Substitutions in a nanobody designed against Sporocytophaga ytfP

The target was ytfP, a gamma-glutamylcyclotransferase family protein from Sporocytophaga. The site spanned helices, loops and strands, and combined a patch of leucines and tyrosines with polar and acidic side chains.

Target sequence: MYLCSVKIEKIFVYGTLRKGGTAYHLMSSCMLLEEGITVSGFKLYDAGEYPFAFYTADPMDIITGDMFEIKEDILISLDEYEGEEYRKKVLPGFDCYIYILNKNNAPFLPVVSGGDWLLYKK

Starting nanobody (VHH) sequence: DVQLVESGGGLVQAGGSLGLSCAASGTSSNLFAWGWYRQAPGKQREMVATSYKTGSLTYADSAKGRFTISRDNAKNTVYLQMNSLKPEDTAVYYCNYASKISFGGFEDYWGQGTQVTVSS

The two are predicted to dock like this:
């Protein structure tokens, strides 16, 4: 069998797609690189079934998430969703993508205390 | 809501073939992924093959070259053709349908499962 190279990207996830999250099984074809890493400059907000990450640029604002390798064609599938609520951003210092709330102002939603969706939902 | 009905499981000798199907009703327009998982006694459920909305397919290493996932959108059905079956393929096979409601939001549906037993 001849194998062609495929583009591999990195993504930081902080909610349902994390190991132990409700949608983690959807990451089965992705390699988990790091779990439980913290990233500064963001707050999480509780949208009920899933969180939003909001960019604050404040180094005291910390969130916890997991980093995966992901094939580009699967990443394209993740990019496809209804609406314009998220935007993809390169996470400073980690050479990976993060999806954040596409707004300039914090949403009117509860803050995820501690910045860790999995601990918060327990 | 999406309801899933799996069929095609059964008992087969090693080296044999089975075709599984999973028919969906009430399909969401926001499909992200539709695929097959399996769980053997005492083991965790594992992905076998997944068909993404974009047409991209992924397979577990244990399935590559032996199993083929396909989708018939007109029949709203996903299939798993399993060839060269081995006793270690014995498991309950589950159909999973995941709809995307936002980047981090999924609605996740599972079938009841169909038993596949491969005798030596």
């Amino acid at each position: 069998m001849y194998l062609c190279s495929v583009k591999i990207e990195k993504i930081f996830v902080y909610g349902t797609l994390r190991k132990g999250g409700t949608a983690y099984h959807l990451m089965s074809s992705c390699m988990l690189l790091e779990e439980g890493i913290t990233v500064s400059g963001f707050k999480l907000y509780d949208a009920g079934e899933y969180p939003f990450a909001f960019y604050t640029a404040d180094p005291m604002d910390i969130i916890t998430g997991d980093m995966f390798e992901i094939k580009e064609d699967i990443l394209i599938s993740l990019d496809e969703y209804e609406g314009e609520e998220y935007r993809k951003k390169v996470l400073p210092g980690f050479d990976c993508y993060i999806y954040i709330l596409n707004k300039n102002n914090a949403p009117f939603l509860p803050v995820v205390s501690g910045g860790d969706w999995l601990l918060y939902k327990k | 809501d999406v309801q899933l009905v799996e069929s095609g499981g059964g008992l087969v000798q090693a080296g044999g073939s089975l075709g599984l199907s999973c028919a969906a009703s009430g399909t969401s327009s926001n499909l992200f992924a539709w695929g097959w998982y399996r769980q053997a006694p005492g083991k965790q459920r594992e992905m076998v093959a997944t068909s993404y909305k974009t047409g991209s397919l992924t397979y577990a290493d244990s399935a590559k070259g032996r199993f083929t996932i396909s989708r018939d959108n007109a029949k709203n059905t996903v299939y798993l053709q399993m060839n060269s079956l081995k006793p270690e393929d014995t498991a309950v096979y589950y159909c999973n349908y995941a709809s995307k409601i936002s980047f981090g939001g999924f609605e996740d549906y599972w079938g009841q499962g169909t038993q596949v037993t491969v005798s030596s």

All structures and outcomes were computed, not measured, with each change judged from its predicted interface. Residues are numbered sequentially along each chain, without an antibody numbering scheme. Each step modified the best design so far, called the template.

In the starting model, F32 in the binder's CDR1 lay against target L26, S77 and L78, while CDR2 met target S29, D73, I74 and S77. In CDR3, F103 contacted target L17, L78, Y86 and Y99, and F106 contacted target L17, A23 and L26. Binder Y37, D108 and W110 gathered around target H25.

Step 1 substituted G to E at position 105 in CDR3 and underperformed the template in silico. The glycine had only grazed target Y50, whereas the glutamate rested against it. Binder F103 gained a backbone hydrogen bond to target Y86, but binder S102 lost its contact with Y50. The loop may have shifted to accommodate a charged side chain that found no charged partner. Glycine was retained.

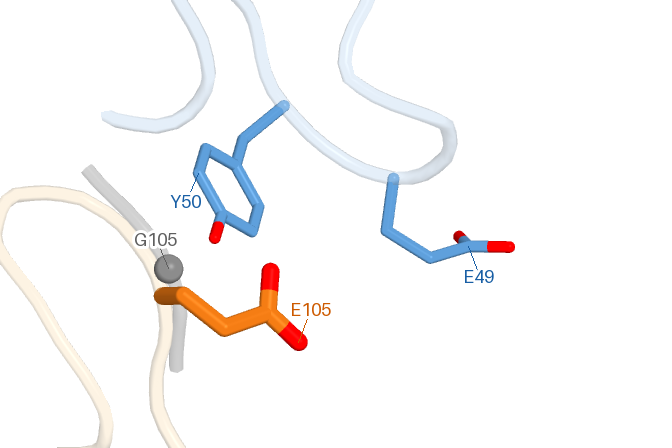
G to E at position 105 near target E49 and Y50, with the old side chain in gray, the new one in orange and target residues in blue. Throughout, dashed lines are the polar contacts of just the one model drawn; the text follows the consensus of the predictions, so the two can differ.

Step 2 combined F to A at position 32, Y to K at position 52 in CDR2 and F to M at position 103. The variant underperformed by a wide margin and was discarded. It could not be placed reliably on the target, so its contacts were unknown. Both phenylalanines had covered target leucines, and binder Y52 had touched target I74 and hydrogen-bonded to S29. Removing three aromatic rings plausibly cost much of the nonpolar fit, although no single substitution could be blamed.

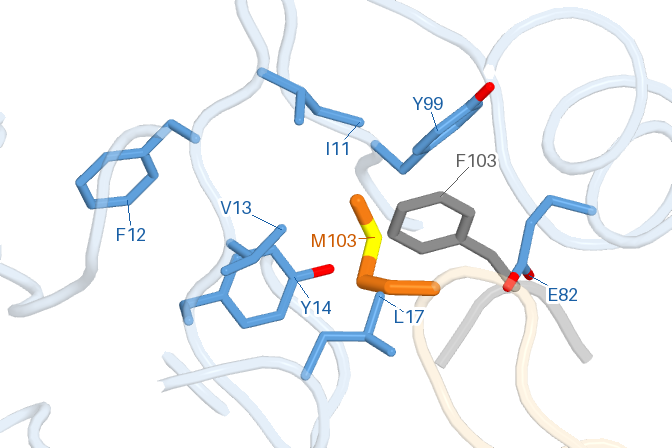
F to M at position 103, with target I11, F12, V13, Y14, L17, E82 and Y99.

Step 3 made three CDR3 substitutions: F to R at position 103, G to H at position 105 and F to L at position 106. This too fell far short of the template, which was kept. The binding geometry was uncertain. Arginine would have brought a charge among the target's leucines and tyrosines, and leucine would have offered less surface to target L17, A23 and L26, so either may have contributed.

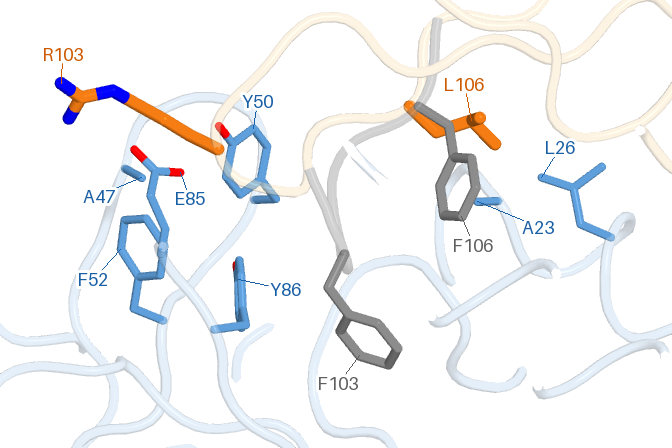
F to R at position 103 and F to L at position 106, overlaid on the template's pose, with target A23, L26, Y50, E85 and Y86.

In step 4, T to S at position 54 in CDR2 and K to M at position 100 in CDR3 together outperformed the template in silico. The threonine had touched and hydrogen-bonded to target S77. Serine bonded to S77 through both side chain and backbone, and also to the backbone of target D73. Methionine gave up the lysine's hydrogen bond to the backbone of target L78 but stayed against L78 and Y81, neighbors that probably suit an uncharged chain. Binder Y52 also moved its hydrogen bond from target S29 to the backbone of L26. Both substitutions were carried forward, their separate contributions unresolved.

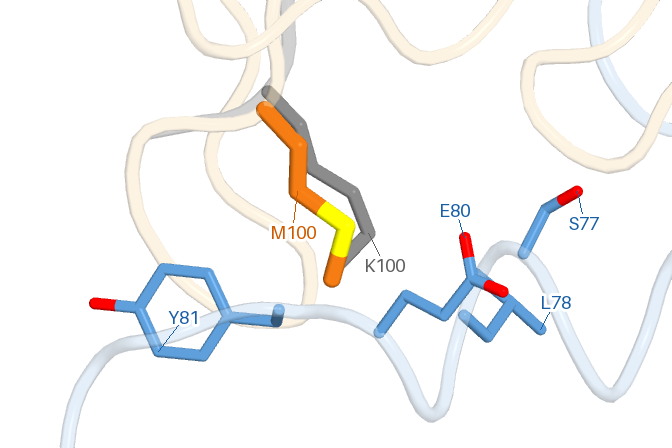
K to M at position 100, with target S77, L78, E80 and Y81.

Step 5 introduced F to P at position 32, S to Y at position 102 and F to I at position 106. The result greatly underperformed the new template and was dropped. No dependable arrangement of the complex emerged. In the template, binder S102 lay against target Y50 and hydrogen-bonded to E85, a fit that bulky tyrosine might not reproduce. Both phenylalanine rings next to target L26 were also removed, and proline may have distorted CDR1.

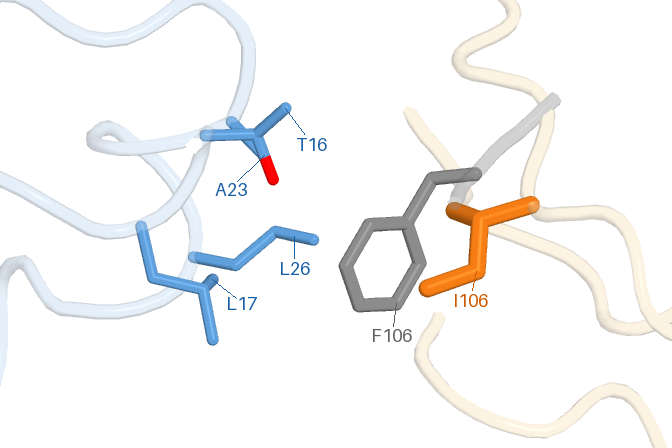
F to I at position 106, overlaid on the template's pose, with target T16, L17, A23 and L26.

Step 6, comprising Y to N at position 52, S to N at position 54 and N to S at position 96, also underperformed severely and was not adopted. Its placement was too doubtful to assign contacts. The substitutions may have disturbed the packing of binder Y52 against target I74 and the hydrogen bonds from binder S54 to target D73 and S77. N96, at the base of CDR3, had only brushed target H25 and L26.

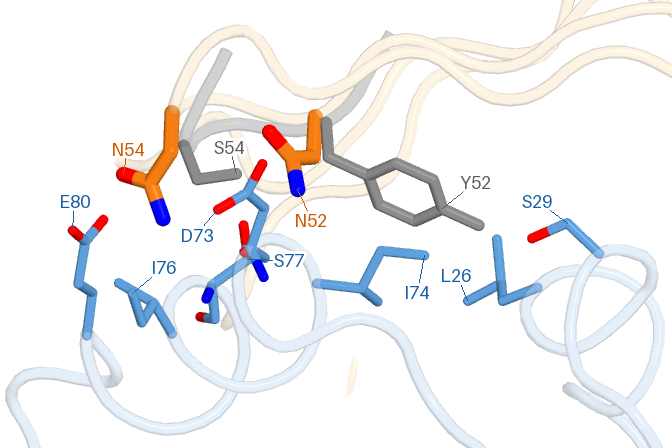
Y to N at position 52 and S to N at position 54, overlaid on the template's pose, with target L26, S29, D73, I74 and S77.

Step 7 tested N to Y at position 96 alone, and it performed far below the template. Although the asparagine had made only marginal contact with target H25 and L26, replacing it left no trustworthy model of the complex. A large ring may not fit where the binder closes around H25.

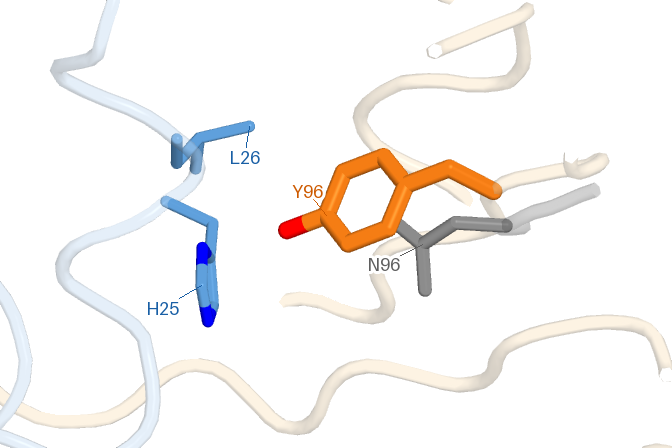
N to Y at position 96, with target H25 and L26.

Step 8 substituted N to I at position 96 and likewise underperformed heavily. Again the binder's position was unresolved. Isoleucine is smaller than tyrosine, so ring size alone could not explain both results. The compact, polar amide may suit the space beside target H25 or support the base of the loop, though its sparse contacts did not settle this. N96 stayed.

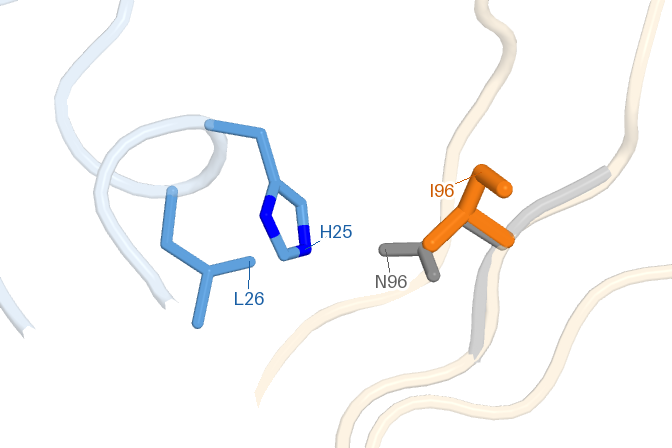
N to I at position 96, overlaid on the template's pose, with target H25 and L26.

Step 9, S to A at position 56 in CDR2, outperformed the template in silico. Alanine lost the serine's hydrogen bond to target K71 but remained against D73. Nearby, binder S54 gained contact with target I76 and binder T58 with target I74, while the hydrogen bond from binder Y52 returned to target S29. An exposed hydrogen bond competes with water and is often worth little, and giving this one up may have let CDR2 settle closer to the helix. A56 entered the template.

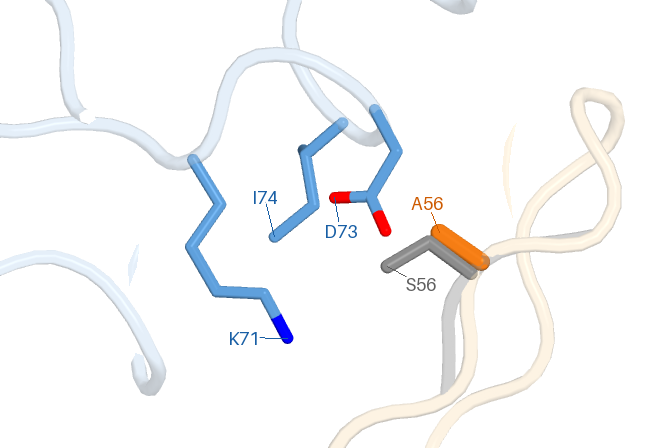
S to A at position 56, with target K71, D73 and I74.

Step 10 paired Y to V at position 52 with S to T at position 54. The pair strongly underperformed and was set aside. No reliable docking was predicted. Threonine had been compatible with the starting interface, which cast suspicion on valine, perhaps too short to reach target I74 as the ring had. However, threonine could also have upset the serine's contacts with target D73, I76 and S77.

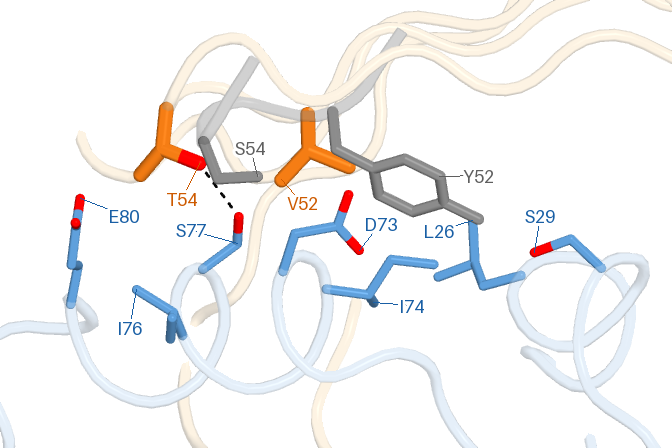
Y to V at position 52 and S to T at position 54, with target S29, D73, I74, I76 and S77.

In step 11, S to E at position 102 and F to I at position 106 produced a large drop in computed performance. Where serine had hydrogen-bonded to target E85, glutamate placed a like charge beside it. Isoleucine still touched target A23 and L26 but no longer reached L17. Binder M100 also lost contact with target L78, and binder Y52 and I101 lost hydrogen bonds to target S29 and Y81, respectively. Repulsion and poorer nonpolar coverage were both plausible causes, and neither substitution was kept.

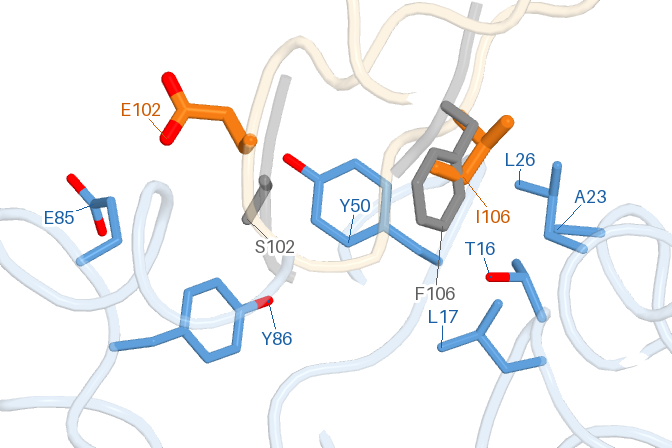
S to E at position 102 and F to I at position 106, with target L17, A23, L26, Y50 and E85.

Step 12 combined A to K at position 56 with G to N at position 104 in CDR3, and greatly underperformed the template. Yet lysine formed a salt bridge with target D73, and asparagine kept the glycine's backbone hydrogen bond to target T16 while bonding to Y14 and touching P51. Binder F103 also reached target I11. Against these gains, binder S54 lost its hold on target D73 and I76, and binder Y52 its bond to target S29. The larger side chains may have made their contacts at the expense of the surrounding fit. The template was unchanged.

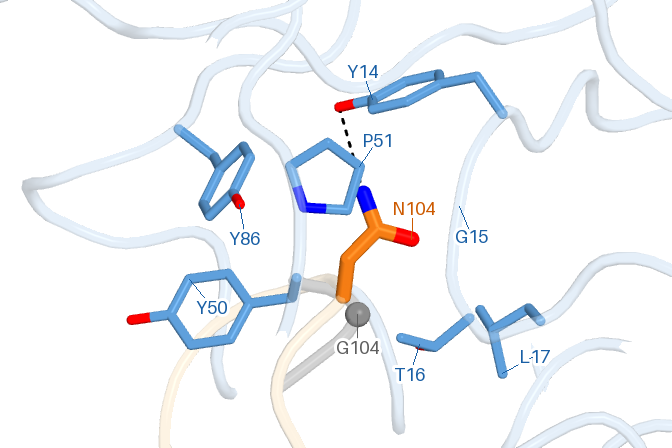
G to N at position 104, with target Y14, G15, T16, L17 and P51.

Step 13, L to I at position 57 in CDR2, roughly matched the template in silico. Leucine had no consistent target contact and isoleucine only skimmed target K71, as might be expected of a peripheral position. Leucine was retained.

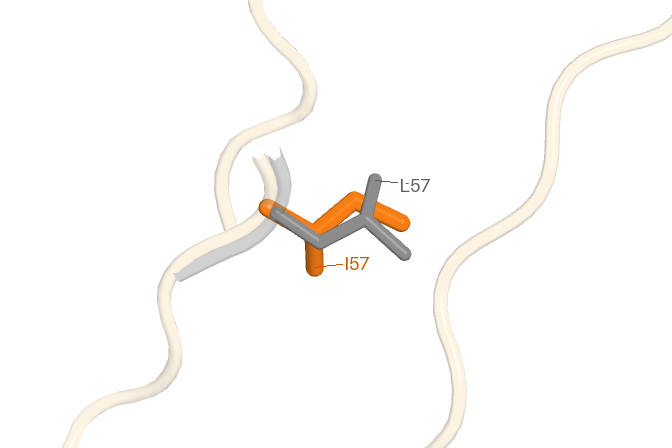
L to I at position 57, with no target residue close enough to be drawn.

Step 14 introduced A to V at position 33 in CDR1, G to Y at position 104 and F to I at position 106. The variant trailed the template by a long way and was discarded. Its contacts could not be established with confidence. The alanine had lightly touched target L26 and the glycine had bonded to target T16 through its backbone, so extra bulk at either may have caused crowding. The ring that had spanned target L17, A23 and L26 was also gone.

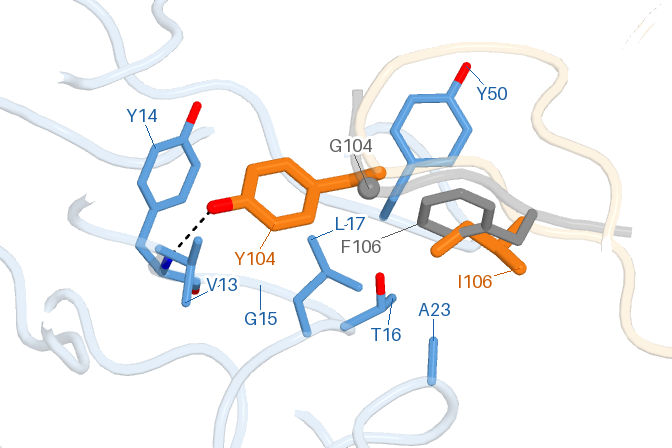
G to Y at position 104 and F to I at position 106, with target Y14, T16, L17, A23 and Y50.

Step 15 combined N to R at position 30 in CDR1 with Y to F at position 52 and K to R at position 53 in CDR2. This variant outperformed the template in silico and replaced it. The asparagine had scarcely reached target Y81, whereas R30 lay against it and formed a salt bridge with target E84. The lysine had only grazed target S77 and E80, whereas R53 both packed and paired its charge with E80. Binder F52 kept the contact with target I74 without the hydrogen bond to S29, suggesting that the ring mattered more than the hydroxyl. The new salt bridges probably helped, but no substitution was isolated.

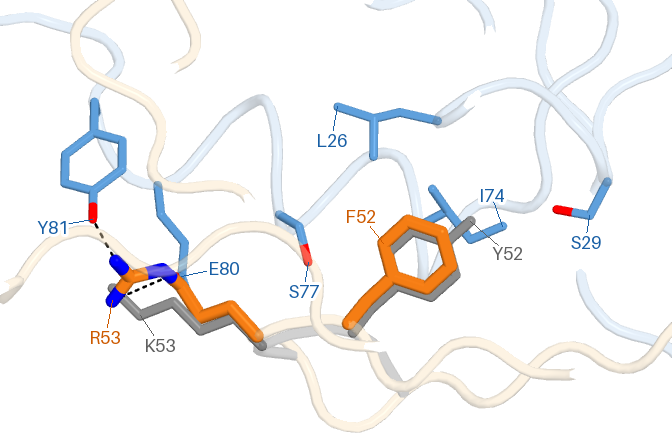
Y to F at position 52 and K to R at position 53, with target S29, I74, S77, E80 and Y81.

Step 16 substituted R to K at position 53 and A to N at position 56, and underperformed by a large margin. Lysine preserved the salt bridge to target E80 but not the arginine's packing. Asparagine still touched target D73, while binder T58 lost contact with target I74 and binder F103 gained contact with target I11. A looser fit of CDR2 was possible, but these modest changes did not fully explain the size of the loss. Neither substitution was adopted.

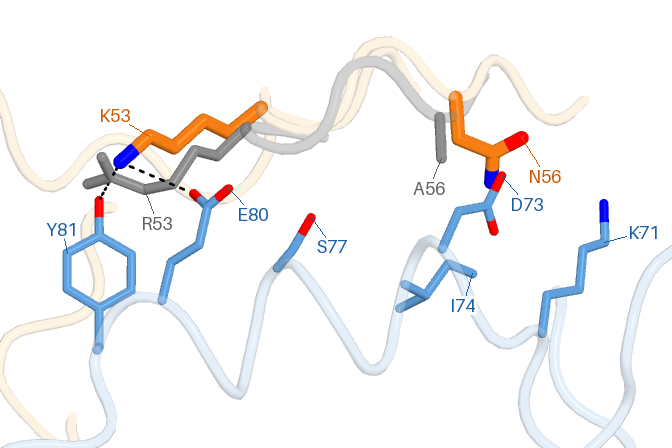
R to K at position 53 and A to N at position 56, with target K71, D73, I74, S77 and E80.

The best design was the template from step 15, which far outperformed the starting nanobody in silico and had a confidently predicted interface. It differed from the start by R30, F52, R53, S54, A56 and M100.

Final sequence: DVQLVESGGGLVQAGGSLGLSCAASGTSSRLFAWGWYRQAPGKQREMVATSFRSGALTYADSAKGRFTISRDNAKNTVYLQMNSLKPEDTAVYYCNYASMISFGGFEDYWGQGTQVTVSS

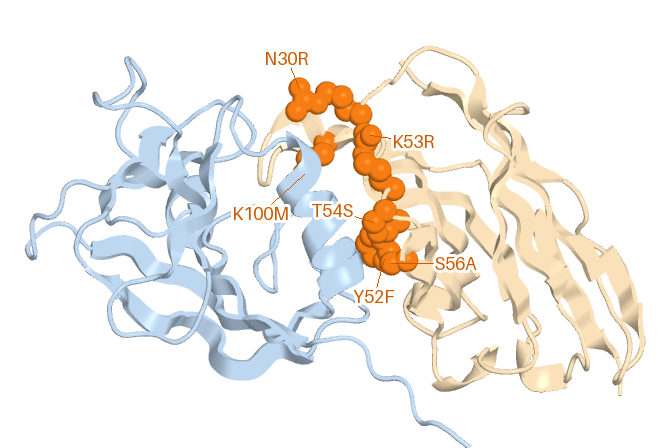
The whole final complex, with the target in pale blue, the binder in pale orange and side chains that differ from the start as orange spheres.

Overall, the predictions favored large nonpolar side chains over target L17, L26, I74 and L78, supplied by binder F32, F52, M100, F103 and F106, although the evidence came from combined substitutions. They favored small residues where the binder approached closely: S54 and A56 along the target helix from D73 to S77, S102 beside target E85, and glycines at 104 and 105. Arginines at binder positions 30 and 53 complemented target E84 and E80. Target H25 was held by binder Y37, D108 and W110, which were never varied, and by N96, which hydrogen-bonded to it in the final model. The predictions disfavored tyrosine or isoleucine at 96 and glutamate at 105, along with combinations that removed the interface's aromatic rings, placed an acid beside target E85 or enlarged binder positions 56 and 104, even when new contacts formed.